Mutational analysis of a minibinder against ClsA

The target was major cardiolipin synthase ClsA from Alistipes sp.

Target sequence: MMQGLILAISGAKKYFYMQTPYFLPTDPVLIAIQTAALSGVDVRLMIPKRADNRITNLGSHSYITDLLRAGVKVYFYKKGFLHAKLTVSDDKLSTVGSSNIDFRSFEHNFEVNAFLYDTDTALQMKDVFIKDQHQSTQIYLRHWQKRPLHTRVAESVVRLFSPLL

Starting binder sequence: GKSVTIKYNGIDIEVTAKRASPNRIEVDFKGLFRLTIDFDKDGYPSLSLIPENEELLAEFGELEAPVEDDNGDFSIEVFKRPLQ

Modelled complex:
């Protein structure tokens, strides 16, 4: 999973869009995202304006300054919560991940991700992202840096524990 | 289609993938589970997993299976891991 996602990000030449209910990347994934943006790839991240718990929300927010500095475009989705982890790149590759798996006796302690190498699916997922982007607020570095100090401290503390989340 | 055999703890699992309809992709881990990806009218995907052997599925940690559909029109890599 991590190696596949890193390969998808590193292979993107035109764009890489990610939509996720929370953003708690490993260091290799974070570096791959930042490197893609610094290399001129159109990298966009969408997370919900309000996550379903405060710690996950703070954790996701703790990465946003670093992403914005690398040139990643960040969007807060306003129309509720996002159900799945979705990525799409270069009209070629889309990924779908979900802990939203529906079966009667299955324990809810794992997630599944699918990497689809299909142009038609990638174009459909790109359209989904753009539609949701119109229901989102774009976050800019200059505005993000004006948040209260106590909030920024809380984010920094939670980030130290993000590998455990 | 073409199938791929993956091994986990000495157990051979045959994996196949197909596009069952324009809005549904199925990946069958024979004897273990079936994964479906359904796209709704607005294009949003959802993943569903239907277990065939819950005891064996619970024994699997991480699972990775690259597979092509019958016609080679797409390929899919499925990765299962514990929730973070």
């Amino acid at each position: 999973m991590m190696q596949g996602l890193i390969l998808a990000i590193s292979g993107a030449k035109k764009y890489f869009y990610m939509q996720t209910p929370y953003f708690l990347p490993t260091d290799p994934v974070l570096i791959a995202i930042q490197t893609a943006a610094l290399s001129g790839v159109d990298v966009r991240l969408m997370i919900p304006k309000r996550a379903d718990n405060r710690i996950t929300n703070l954790g996701s927010h703790s990465y946003i300054t670093d992403l914005l500095r690398a040139g990643v475009k960040v969007y807060f989705y306003k129309k509720g919560f996002l159900h799945a982890k979705l990525t799409v790149s270069d009209d070629k590759l889309s990924t779908v991940g979900s802990s939203n798996i529906d079966f009667r006796s299955f324990e809810h302690n794992f997630e599944v991700n699918a990497f689809l190498y299909d142009t038609d699916t990638a174009l459909q997922m790109k359209d989904v992202f753009i539609k949701d982007q119109h229901q989102s607020t774009q976050i800019y570095l200059r505005h993000w840096q004006k948040r209260p100090l106590h909030t920024r401290v809380a984010e920094s503390v939670v980030r130290l524990f993000s590998p455990l989340l | 289609g073409k199938s791929v055999t993956i091994k986990y703890n000495g157990i051979d699992i045959e994996v196949t993938a197909k596009r069952a309809s324009p809005n549904r992709i199925e990946v069958d881990f024979k004897g273990l589970f079936r994964l479906t990806i359904d796209f709704d009218k607005d294009g949003y995907p959802s993943l569903s997993l239907i277990p065939e052997n819950e005891e064996l599925l619970a024994e699997f940690g991480e699972l990775e299976a690259p597979v092509e559909d019958d016609n080679g029109d797409f390929s899919i890599e499925v990765f299962k891991r514990p929730l973070q």

All structures were computed, and the effects on binding are predictions that no experiment has tested.

(1) After Leu47Val, predicted affinity was lower than that of the reference (the best design so far, initially the starting binder). From binder strand 5, leucine had reached target Val96, Gly97, Ser98 and Val112. The shorter valine kept only Val96 and Ser98, suggesting that it underfilled this site.

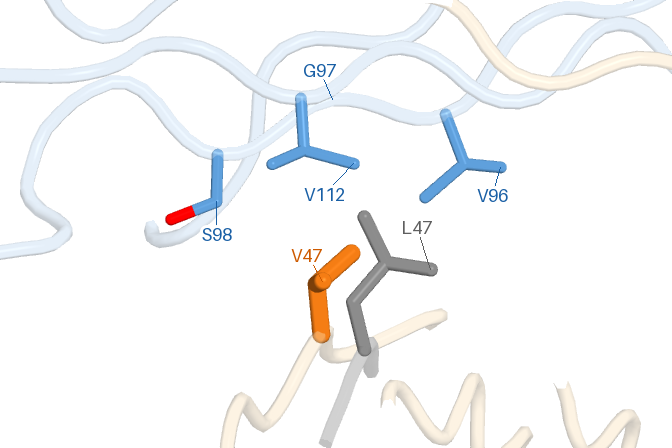
Leu47Val beside target Val96, Gly97, Ser98 and Val112, with the old side chain gray, the new one orange and target residues blue. These views use one predicted model apiece and draw its polar contacts as dashes; a bond that most other predictions lack is treated as absent in the text.

(2) With Phe39Leu + Glu54Gln, binding would probably be severely compromised. Binder Phe39, in strand 4, had rested against target Thr121, while binder Glu54, in helix 1, had only grazed target Phe103, Ser105 and Phe106. The mutant could not be placed reliably, and neither mutation could be blamed alone.

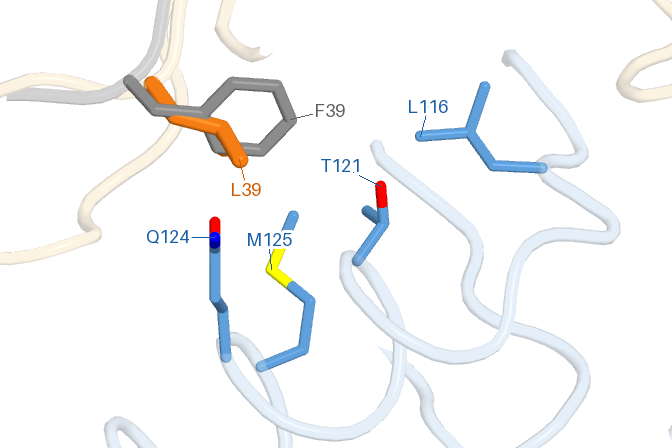
Phe39Leu with target Leu116, Thr121, Gln124 and Met125.

(3) The Pro82Lys + Leu83Ile mutant was expected to bind about as well as the reference, which was retained. Near the binder's C-terminus, lysine made no lasting contact where proline had made little. Isoleucine lost leucine's backbone hydrogen bond to target Asn109 and its packing against Asn109, Phe110 and Glu111, merely brushing Asn109. The contacts did not explain why this cost so little.

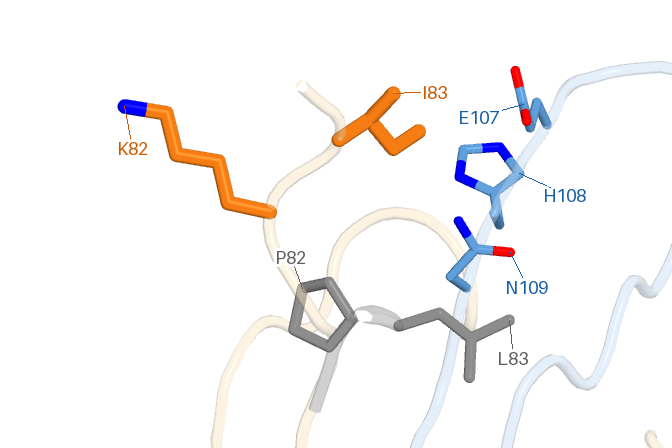
Pro82Lys + Leu83Ile near target Glu107, His108 and Asn109, with the old binder laid onto the new pose.

(4) Phe79Tyr + Pro82Gly presumably made the binder inferior to the reference. In binder strand 7, Phe79 had touched target Met1 and paired its backbone with target Asn113. Tyrosine instead packed against and hydrogen-bonded to target Glu111, and glycine held no steady contact. Altered strand pairing or glycine's flexibility may have been responsible.

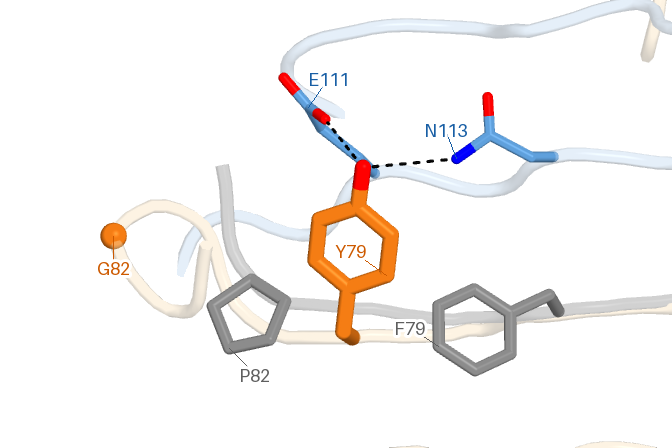
Phe79Tyr + Pro82Gly with target Glu111 and Asn113, the old binder laid onto the new pose.

(5) For Phe74Gln, the prediction was a large loss in affinity. The phenylalanine, in a binder loop just before strand 7, had lain against target Asp118. With glutamine, no dependable binding mode emerged, suggesting that a flexible polar side chain could not replace the broad ring.

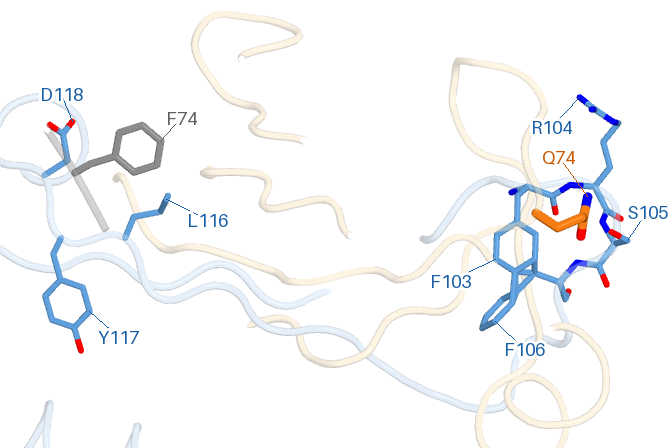
Phe74Gln laid onto the earlier design's pose, with target residues including Leu116, Tyr117 and Asp118.

(6) The modeled interaction benefited from Glu77Thr + Pro82Gln, and this mutant became the reference. In binder strand 7, threonine kept the backbone hydrogen bond to target Phe115 but gave up glutamate's packing there. Glutamine settled against target Phe110, which proline had only skimmed, and binder Arg81 gained a salt bridge to target Glu111. Both substitutions may have steadied the strand, since threonine favors β structure and proline lacks a backbone NH, but their contributions were not separated.

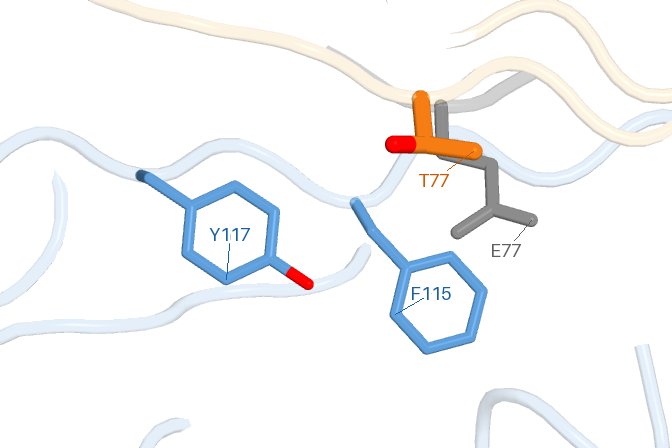
Glu77Thr with target Phe115 and Tyr117.

(7) After Leu83Asp, computed affinity was much lower. This binder loop residue lost its backbone hydrogen bond to target Asn109 and nearly all packing against Asn109, Phe110 and Glu111. Binder Gln82 also left target Phe110. Isoleucine had shed similar contacts in mutant 3 at little cost, so the likelier problem was a negative charge near target Glu111.

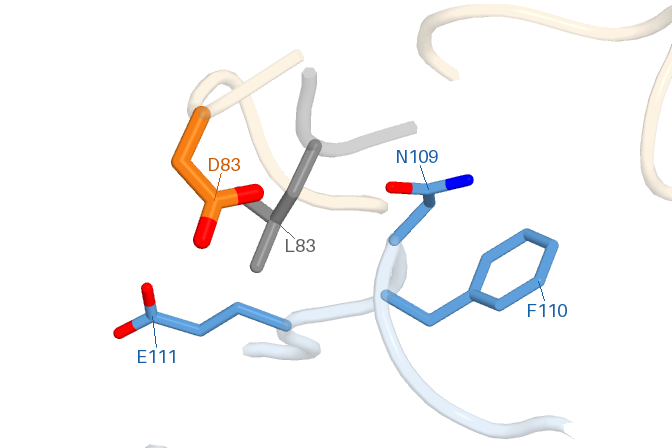
Leu83Asp with target Asn109, Phe110 and Glu111.

(8) Val78Asn + Arg81Tyr would probably weaken binding greatly. Both positions lay in binder strand 7, where Val78 had lightly touched target Val112 and Asn113, and Arg81 had formed a backbone hydrogen bond and a salt bridge with target Glu111. The mutant's placement was uncertain. Tyrosine cannot form that salt bridge and asparagine suits strands poorly, so either could have contributed.

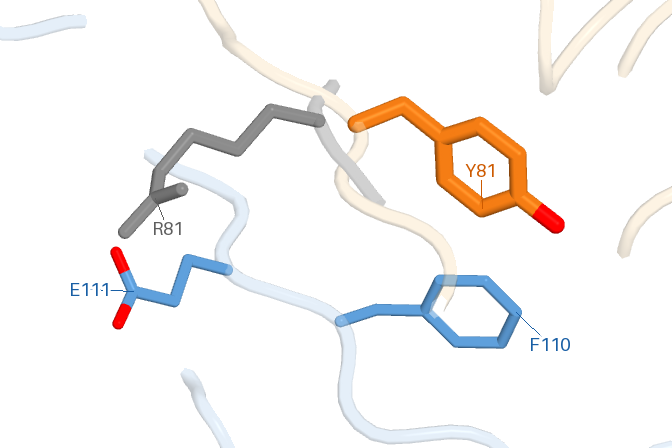
Arg81Tyr with target Phe110 and Glu111.

(9) The Leu35Arg + Pro51Gly mutant was predicted to bind far less tightly than the reference. Leu35, in binder strand 4, had met target Val112, whereas Pro51, in strand 5, had no stable target contact. No trustworthy complex was obtained. A charge beside the nonpolar valine and a loosened backbone were both plausible causes.

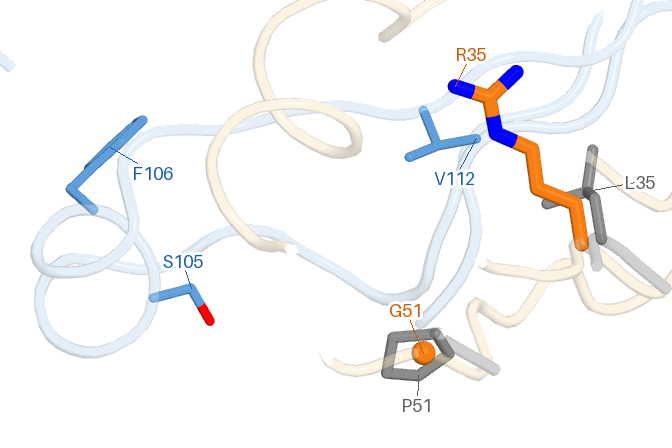
Leu35Arg + Pro51Gly with target Ser105, Phe106 and Val112.

(10) Asp42Gly + Lys80Asp presumably left the binder far inferior to the reference. Binder loop residue 42 exchanged a faint contact with target Val128 for a backbone hydrogen bond to target Lys131. In strand 7, Lys80 had spanned target Phe110 and Val112, but aspartate reached only Phe110. Binder Ser75 also switched its backbone partner from target Tyr117 to Phe115, implying slipped strand pairing. A short, charged side chain may have suited this nonpolar patch poorly, although it was not tested alone.

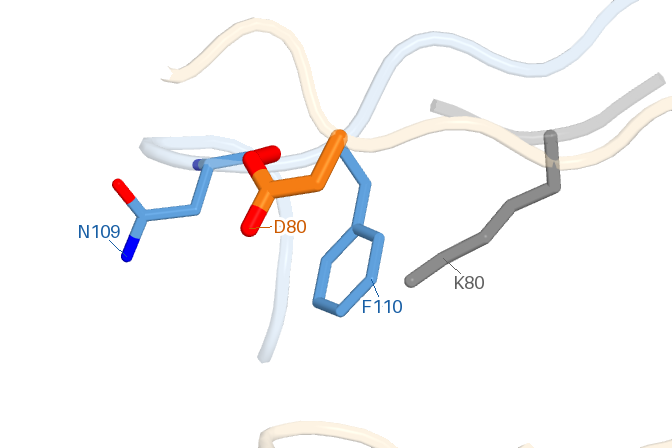
Lys80Asp with target Asn109 and Phe110, the old binder laid onto the new pose.

(11) Leu57Gln probably brought a large loss in affinity. From binder helix 1, leucine had leaned on target Phe110, which glutamine scarcely reached. Binder Glu54 also lost its hydrogen bond to target Ser105. The aromatic surface apparently favored a nonpolar partner.

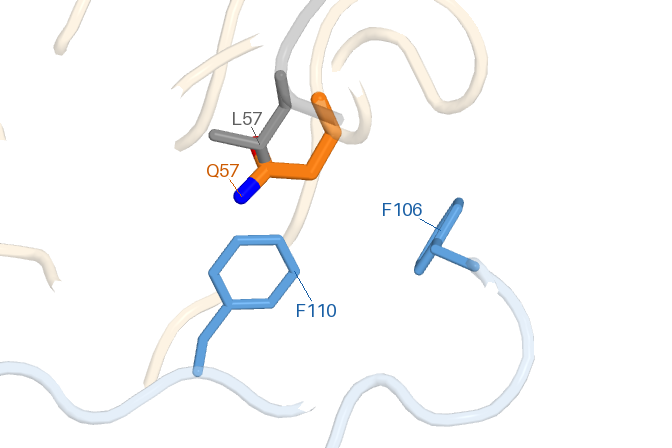
Leu57Gln with target Phe106 and Phe110.

(12) The predicted interaction suffered greatly with Pro45Lys + Leu49Gln. In binder strand 5, Pro45 had nestled among target Leu86, Val96 and Met125, and Leu49 had made marginal contact with target Ile101, Asp102 and Val112. The mutant had no well-defined placement. Both mutations brought polar groups to largely hydrophobic surfaces, a likely but unseparated source of the loss.

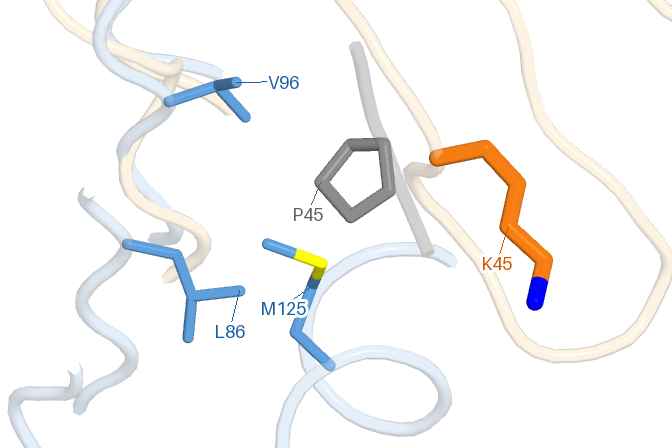
Pro45Lys laid onto the earlier design's pose, with target Leu86, Val96 and Met125.

(13) After Phe74Val, modeled affinity was much lower. In the reference, the binder's ring covered target Leu116 and Asp118, but valine touched only Leu116. The binder shifted, losing the backbone bond from its Ser75 to target Tyr117 and the contact of its Ile76 with target Leu116. Together with mutant 5, this suggested that the position needed a large ring and that hydrophobicity alone was insufficient.

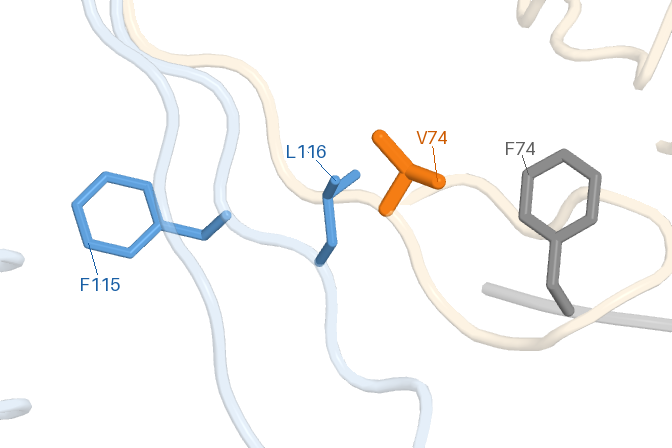
Phe74Val with target Phe115 and Leu116, the old binder laid onto the new pose.

(14) Leu49Ile + Glu54Ser would probably leave binding about the same, and the reference was kept. Isoleucine sat more firmly against target Ile101 and Val112 than leucine had. Serine lost glutamate's hydrogen bond to target Ser105 and its contact with Phe106, and binder Leu35 left target Val112. The gains and losses may have canceled.

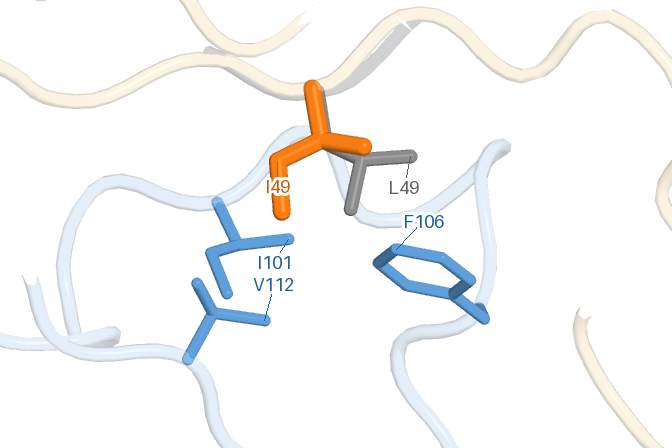
Leu49Ile with target Ile101, Phe106 and Val112.

(15) The Lys80Leu mutant was expected to bind more tightly and became the reference. Leucine contacted target Phe110 and Val112, as lysine had, and binder Gln82 gained a hydrogen bond to target His108. An uncharged, hydrophobic side chain probably matched this patch better, consistent with the result for aspartate in mutant 10.

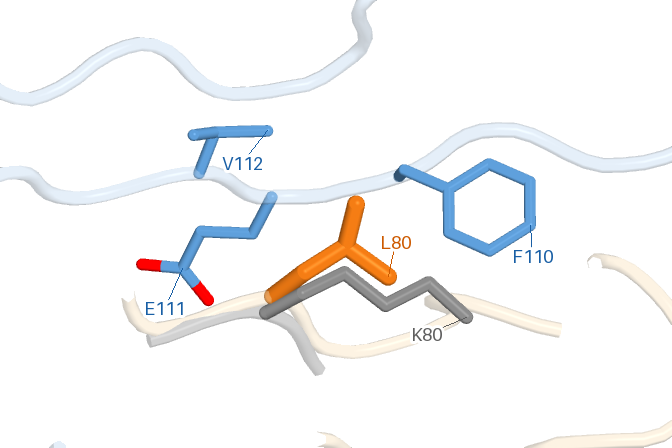
Lys80Leu with target Phe110, Glu111 and Val112.

(16) Leu47Arg presumably made the binder inferior to the reference. Arginine hydrogen-bonded to target Ser98 and still touched Val112, but lost leucine's contacts with Val96 and Gly97. The bond between binder Gln82 and target His108 also disappeared. As with valine, incomplete nonpolar coverage of the site was the likely cost.

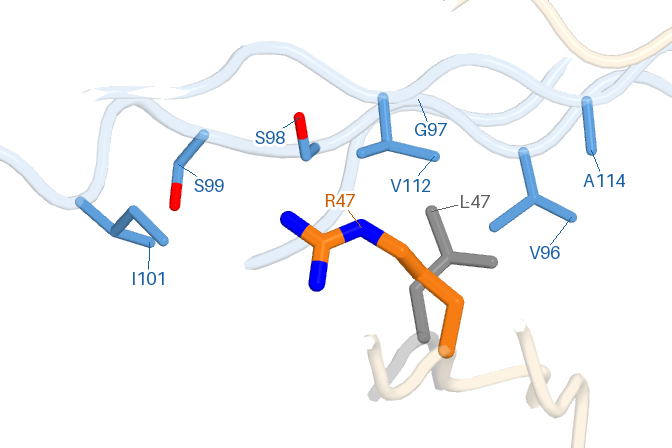
Leu47Arg with target residues including Val96, Gly97, Ser98 and Val112.

The best design was mutant 15, carrying Glu77Thr + Lys80Leu + Pro82Gln. It was predicted to bind far better than the starting binder, with a confidently modeled interface.

Final binder sequence: GKSVTIKYNGIDIEVTAKRASPNRIEVDFKGLFRLTIDFDKDGYPSLSLIPENEELLAEFGELEAPVEDDNGDFSITVFLRQLQ

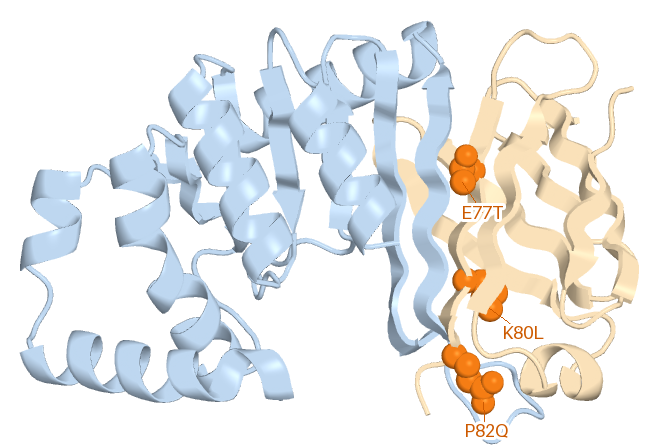
The final complex, with the target pale blue, the binder pale orange and side chains that differ from the start shown as orange spheres.

Overall, the predictions favored a binder whose residues 75 to 83 paired through their backbone with target Tyr117, Phe115, Asn113, Glu111 and Asn109. Along this stretch, they preferred an aromatic ring at binder position 74, against target Leu116 and Asp118, and leucine at 80, against target Phe110 and Val112. Thr77 and Gln82 were favored as a pair, and Arg81 supplied a charge partner for target Glu111.

Elsewhere, the models favored leucine at binder position 47, over target Val96 to Ser98, and at 57, against target Phe110. Binder Leu35, Phe39, Pro45 and Leu49 added nonpolar packing, although they were mutated only in pairs, and isoleucine appeared tolerable at 49. The predictions argued against smaller side chains at binder positions 47 and 74, polar or charged ones at 47, 57 and 74, and aspartate at 83 and probably at 80.